# A nanobody against a Collinsella helicase domain

The target was a UvrD-like helicase C-terminal domain-containing protein from Collinsella.

Target sequence: MVYPEFSPTASLRAASNETHNGVWAIPESLAQRYCEFLDPVILRRSVATQTANASSICNFGKAKGRTYDHVLIYPVADMASWLQDASTDLKPQTRSKLYVAITRARFSAGFVVADNKINELPDTLSVWKP

Starting nanobody, numbered sequentially: EVQLVESGGGLVQAGDSLRLSCTASGRTSRIRDIAWFRQAPGKEREFVSVISRVFETTDYADSVRGRFSISADSAKNTVYLQMNSLKPEDTAVYYCAVAVKLRLRLAIRPEEYDHWGQGTQVTVSS

In silico complex, binder last:
């Protein structure tokens, strides 16, 4: 490890940033392993959302204007439906949160998906495997 | 699969307008982004315009910004490219393309597009 907790230098994950890119579905049962892999910033609706452990956990609204190497999104119900079917009409508030969440990522954005819904995802969304 | 058919090309004079249409069929619920590209003789295929369901936004190549306008009619699964103030430099085969993968940013590179139409010729005489 190059840095103590106050170092301003580049992320230690630079190499994995070059090899893990784009948008991914992350099975809920693998969310903690995913966080151990990348240490993404977790984005969620509120503190009531049960999430995996990560160095940084943030509500959707608080992430506005910031950029992170990797984010892990715990979707709200409308976002989850939209992941299954792109033609799903999203409320403007939900679409705004989705836009903010995805665009916070520099390299990858993961969406947590219930294990029993993974096989129902369109084949156009990559599923992460350890 | 998604299938795409372009129409509306033709021969016009500089300063004229044309409207291109791209109609999608098949598994259209999978479409994330729809774009127009063009290829002039002897040149590489270049980005023209994109409309995204994901971001509900549009974008344009600098060479057409202010002259071209992209829009969609969801009821008809059709995307339009309104081309105003046409120049001889706009002469090309225009291709419609569809991206079905969710991406972090608007897709503007040809390799990001999964399905392509056959193209429609636009010729602008001086």
């Amino acid at each position: 490890m190059v840095y103590p907790e106050f170092s301003p230098t580049a992320s230690l994950r630079a190499a994995s940033n070059e090899t893990h890119n784009g948008v991914w579905a992350i099975p809920e049962s693998l969310a903690q392993r995913y966080c151990e892999f990348l240490d993404p910033v977790i984005l969620r609706r509120s503190v009531a959302t049960q999430t995996a452990n990560a160095s940084s956990i943030c509500n959707f609204g608080k992430a506005k204007g910031r950029t992170y190497d990797h984010v892990l999104i715990y979707p709200v119900a409308d976002m989850a439906s939209w992941l299954q079917d792109a033609s799903t009409d999203l409320k403007p508030q939900t679409r705004s949160k989705l836009y903010v969440a995805i665009t916070r990522a520099r390299f990858s954005a993961g969406f947590v998906v219930a294990d029993n819904k993974i096989n129902e995802l369109p084949d156009t969304l990559s599923v992460w495997k350890p | 699969e998604v299938q795409l058919v372009e129409s509306g090309g033709g021969l016009v004079q500089a300063g004229d307008s044309l409207r291109l249409s791209c109609t999608a069929s098949g598994r259209t619920s999978r479409i994330r982004d729809i774009a127009w590209f063009r290829q002039a003789p002897g040149k590489e295929r270049e980005f023209v315009s994109v409309i995204s369901r994901v971001f509900e936004t549009t974008d344009y190549a600098d060479s057409v910004r202010g002259r071209f306008s992209i829009s969609a009619d969801s009821a008809k699964n059709t995307v339009y490219l309104q081309m105003n103030s046409l120049k001889p430099e706009d002469t090309a085969v225009y291709y419609c393309a569809v991206a079905v993968k969710l991406r972090l940013r608007l897709a503007i590179r040809p390799e990001e597009y999964d399905h392509w139409g056959q193209g429609t010729q636009v010729t602008v005489s001086s």

All structures and effects here came from computational prediction, and none was measured in an assay.

## CDR3 and CDR1 along the target's 122–126 loop

We began with V100L and K101R in CDR3, a pair predicted to be strongly beneficial. Leu100 kept valine's packing and backbone hydrogen bond with the target's Thr124. Lys101 had only grazed that threonine, whereas Arg101 packed against it and hydrogen-bonded to both its backbone and Ser126. Arginine's broad, donor-rich tip probably suited this loop, though the two replacements were never separated. This mutant became the running best.

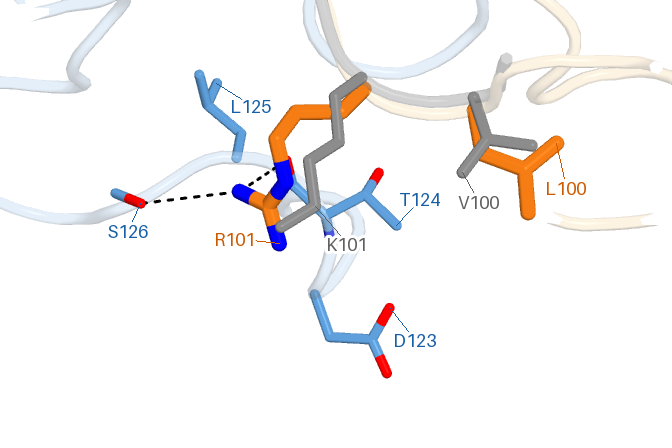
V100L and K101R beside the target's Thr124 and Ser126, with old side chains gray, new ones orange and target residues blue. Here and below, any dashes link polar atoms that lie close in one sampled model; the text goes by what most predictions agree on, which may be fewer bonds.

Next, in CDR1, came S29D with R30K, and the prediction was strongly deleterious. Ser29 had made backbone hydrogen bonds to the target's Ala86 and Ser87; Asp29 kept only the first. Lys30 preserved arginine's salt bridge to the target's Asp123 but lost its packing on Pro122. A positive charge at 30 was therefore not enough to protect this mutant.

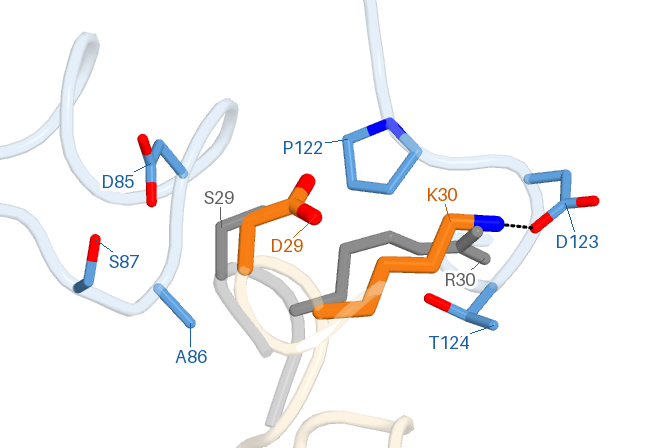
S29D and R30K near the target's Ala86, Ser87, Pro122 and Asp123.

R30Y with L102M was also predicted to be highly deleterious. Tyr30 still lay against the target's Pro122 but had no charge to offer Asp123. In CDR3, Leu102 had nestled against the target's Val23, Trp82 and Ile102, and methionine reached only the first two. The lost salt bridge and a looser hydrophobic fit were both plausible costs.

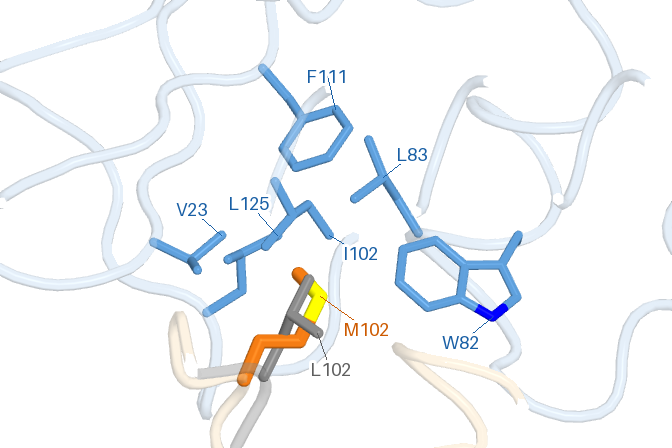
L102M among the target's Val23, Trp82 and Ile102.

For S29N with L100K, the predicted effect was again strongly deleterious. Asn29 kept both of serine's backbone bonds. Lys100 kept the backbone bond to the target's Thr124 but no longer packed there, hinting that this position preferred a branched, nonpolar side chain. The binder's Arg32 also lost its bond to the target's Trp82 backbone.

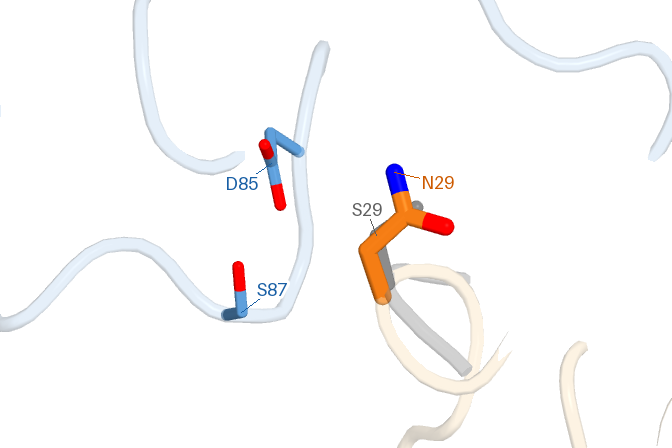
S29N beside the target's Asp85 and Ser87.

Putting in two aromatics, R30W and R101Y, was predicted to be very deleterious. Both rings preserved packing, Trp30 on the target's Pro122 and Tyr101 on Thr124. Gone were the salt bridge to Asp123 and the hydrogen bonds from position 101 to Thr124 and Ser126. Bulk apparently could not stand in for arginine's polar interactions.

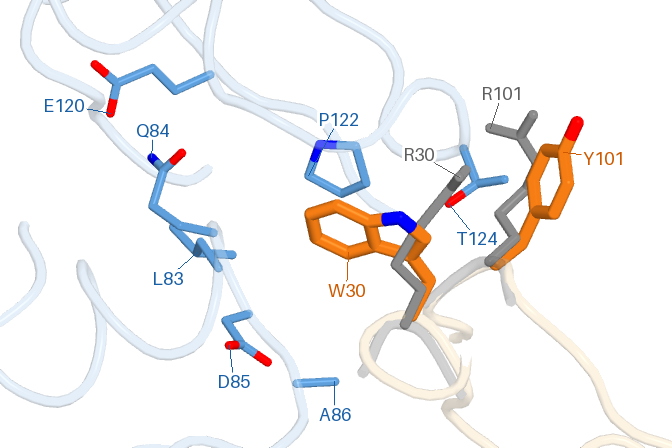
R30W and R101Y near the target's Pro122 and Thr124.

## The helical face and its neighboring loops

R30I with F55Y carried a large deleterious prediction. Ile30 gave up the salt bridge and only brushed the target's Pro122. In CDR2, Phe55 had rested on the target's helical Arg95, Leu98 and Tyr99; tyrosine left Arg95 and added Trp82 and Ile102. The ring stayed well engaged, so I suspected position 30, although its effect was not isolated.

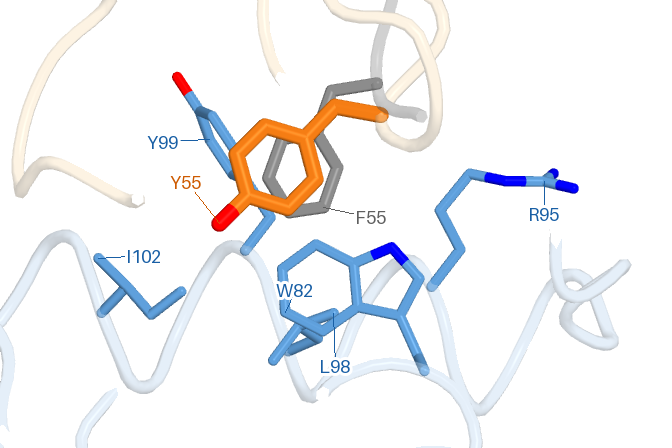
F55Y against the target's Trp82, Arg95, Leu98, Tyr99 and Ile102.

The V54I and L104V mutant was predicted to be strongly deleterious too. Ile54 retained valine's packing on the target's Trp82 and its backbone bond to Arg95, but lost Leu90. Leu104 had fitted among the target's Gly22, Val23, Ala105, Phe107, Ser108 and Ala109. The shorter valine lost Val23 and Ala109 while picking up Ile102, perhaps filling that pocket less completely. The binder's Ser29 also lost both backbone bonds.

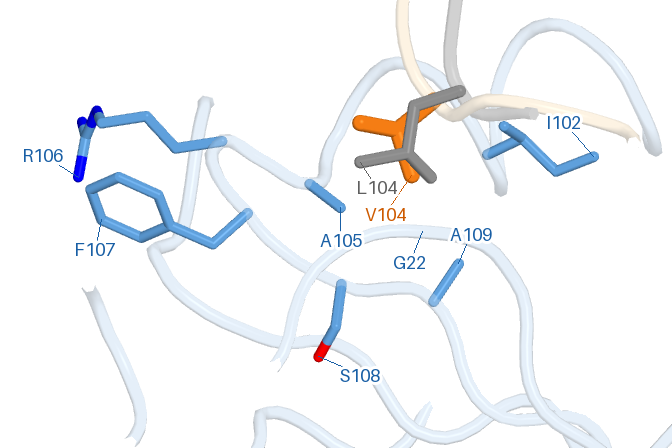
L104V among the target's Gly22, Ile102, Ala105, Phe107, Ser108 and Ala109.

Back in CDR1, S29I and R32W together were predicted to be severely deleterious. Ile29 lost serine's backbone bonds. Arg32 had packed on the target's Ala86 and donated hydrogen bonds to the backbone of Trp82 and Leu83; tryptophan merely packed on Trp82. The binder's Arg30 also left Asp123, suggesting that the loop had been displaced.

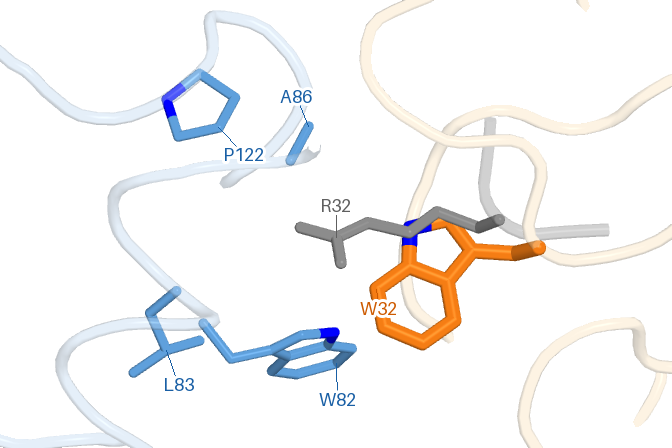
R32W near the target's Trp82, Leu83 and Ala86.

S29T with L102S followed, with a strongly deleterious predicted effect. No reliable binding arrangement emerged, so there were no new contacts to inspect. A small, polar serine would be a poor substitute for leucine against the target's Val23, Trp82 and Ile102, but that explanation remained an inference. The running best was still V100L with K101R.

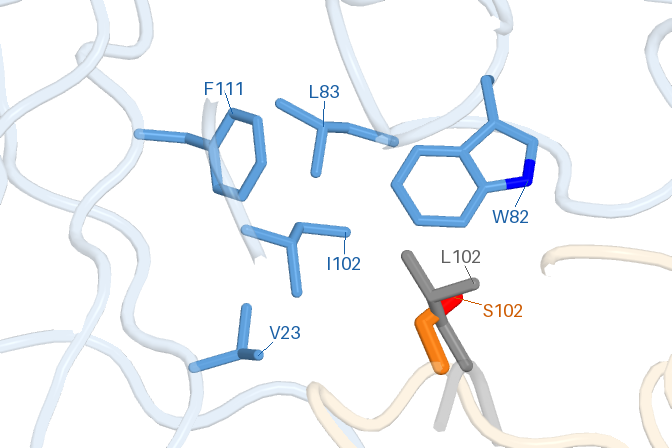
L102S with the target's Val23, Trp82 and Ile102.

## The rim and the contacts around Trp82

E56G with R103Y was predicted to be beneficial. Neither Glu56 nor Gly56 held a steady target contact, and Tyr103, like the arginine before it, only skimmed the target's Val23 and Ile102. The contacts did not explain the gain. Indeed, the binder's Arg101 lost Ser126 and its Leu102 lost the target's Ile102, so neither contact was indispensable. Both replacements entered the running best.

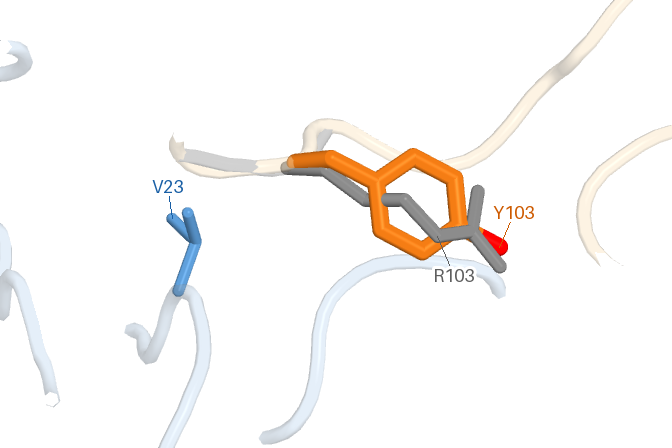
R103Y beside the target's Val23.

On that background, R32L with Y103F gave a deleterious prediction. Phe103 touched the target as lightly as tyrosine had. Leu32, however, could not reproduce arginine's hydrogen bonds to the target's Trp82 and Leu83 backbone, and it made only faint contact with Trp82 and Ala86. Losing those donors seemed the likelier cost.

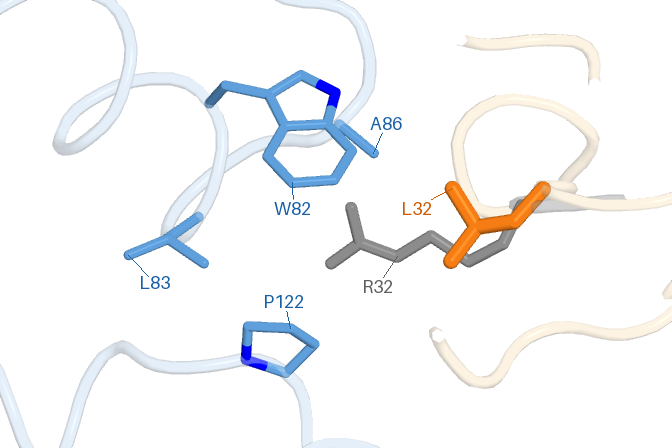
R32L near the target's Trp82, Leu83 and Ala86.

A beneficial effect was predicted for V54A with E112Q. Ala54 kept the packing on the target's Trp82 and the backbone bond to Arg95, while giving up Leu90, as isoleucine had. Position 112 made no steady contact either way. The binder's Thr57 now packed on the target's Tyr99, so perhaps a smaller residue at 54 let CDR2 settle differently. This became the running best.

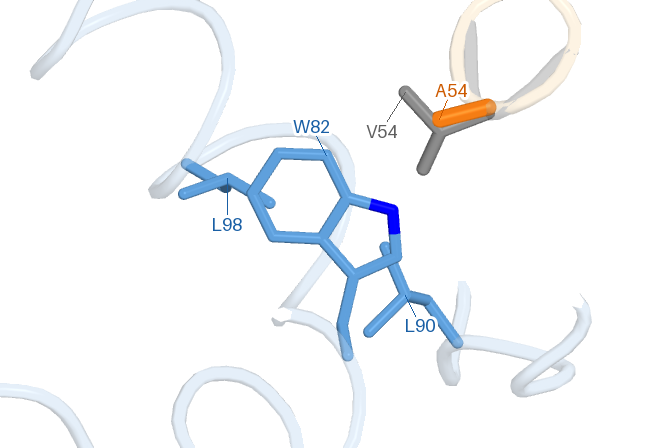
V54A beside the target's Trp82, Leu90 and Leu98.

## CDR1 and its neighbors at the 85–87 loop

Then came S29Y and D33Y, predicted to be beneficial. Tyr29 kept serine's backbone bond to the target's Ala86, dropped the one to Ser87 and added packing on Asp85. Neither residue at 33 contacted the target steadily. The new packing may have helped, though an indirect effect of Tyr33 was also possible. Both were carried into the running best.

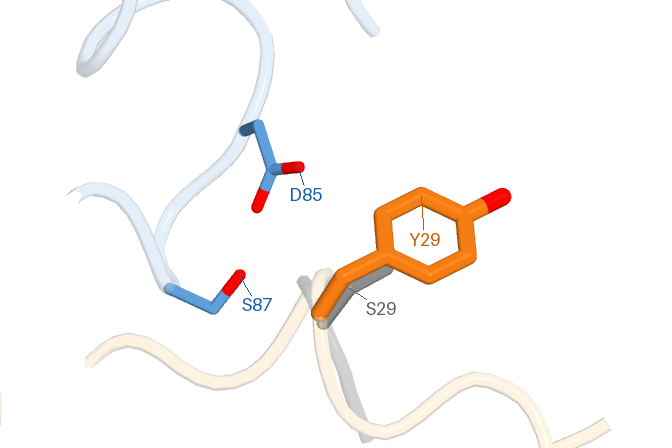
S29Y beside the target's Asp85 and Ser87.

R53Y with R101S was predicted to be deleterious. Arg53 had packed on the target's Ala86 and Ser87, whereas tyrosine found no steady partner. Ser101 lost arginine's hydrogen bond to the Thr124 backbone and scarcely reached that residue. Both losses plausibly loosened the hold on the target's loops.

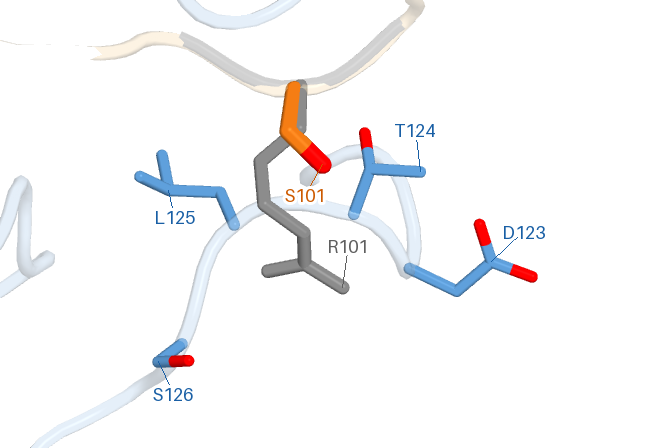
R101S near the target's Thr124 and Ser126.

For Y29L with R32W, the prediction was strongly deleterious. Leu29 reproduced tyrosine's contacts with the target's Asp85 and Ala86. Trp32 packed on Trp82 and Ala86 but lacked arginine's hydrogen bonds to the Trp82 and Leu83 backbone. Those bonds had now vanished in every setback involving position 32, which suggested that packing alone was insufficient there.

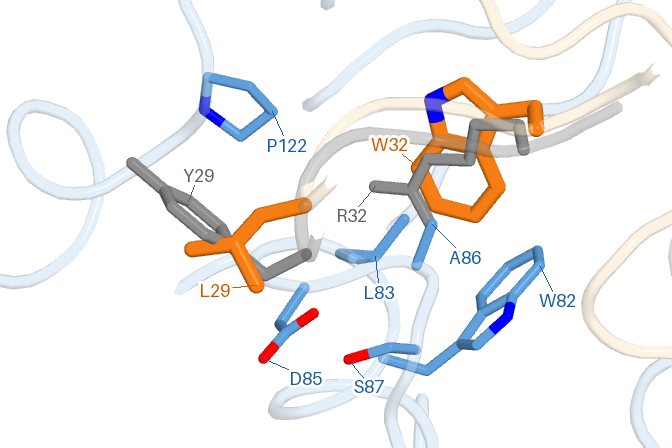
Y29L and R32W near the target's Trp82, Leu83, Asp85 and Ala86.

## What this surface asked of a binder

The best design overall carried S29Y, D33Y, V54A, E56G, V100L, K101R, R103Y and E112Q. Its interface was modelled with confidence, and it was predicted to be a large improvement on the start.

Final sequence: EVQLVESGGGLVQAGDSLRLSCTASGRTYRIRYIAWFRQAPGKEREFVSVISRAFGTTDYADSVRGRFSISADSAKNTVYLQMNSLKPEDTAVYYCAVALRLYLRLAIRPEQYDHWGQGTQVTVSS

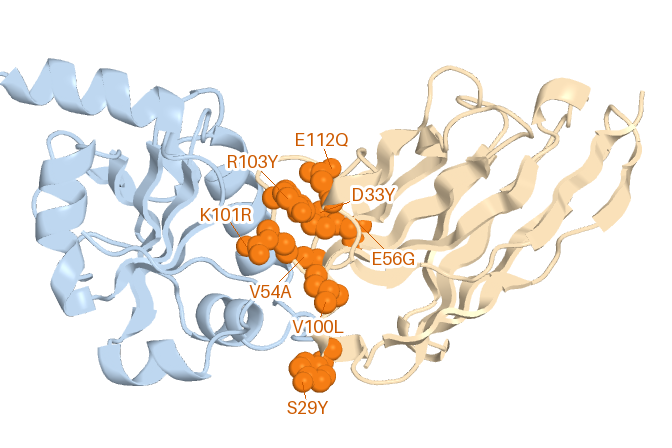
The final complex, with the target pale blue, the binder pale orange and side chains that differ from the start as orange spheres.

Because replacements always came in pairs, the preferences at single positions remained inferences. The predictions favored a nonpolar center: the binder's Leu102 against Val23 and Trp82, Leu104 in the pocket by Gly22, Phe107 and Ala109, and Phe55 on the helix bearing Leu98 and Tyr99. A small residue at 54 suited the space beside Trp82.

Around that center, they favored arginines: Arg30 for the target's Asp123, Arg32 for the Trp82 and Leu83 backbone, Arg101 for the Thr124 backbone, and Arg53 lying on Ala86 and Ser87. Arg105, never varied, bonded to the backbone of the target's Ala105. The binder's Leu100 and Tyr29 added backbone bonds to Thr124 and Ala86, respectively.

The predictions argued against trading arginines 30, 32, 53 or 101 for other side chains, shrinking the leucines at 102 and 104, or placing a charge at 100.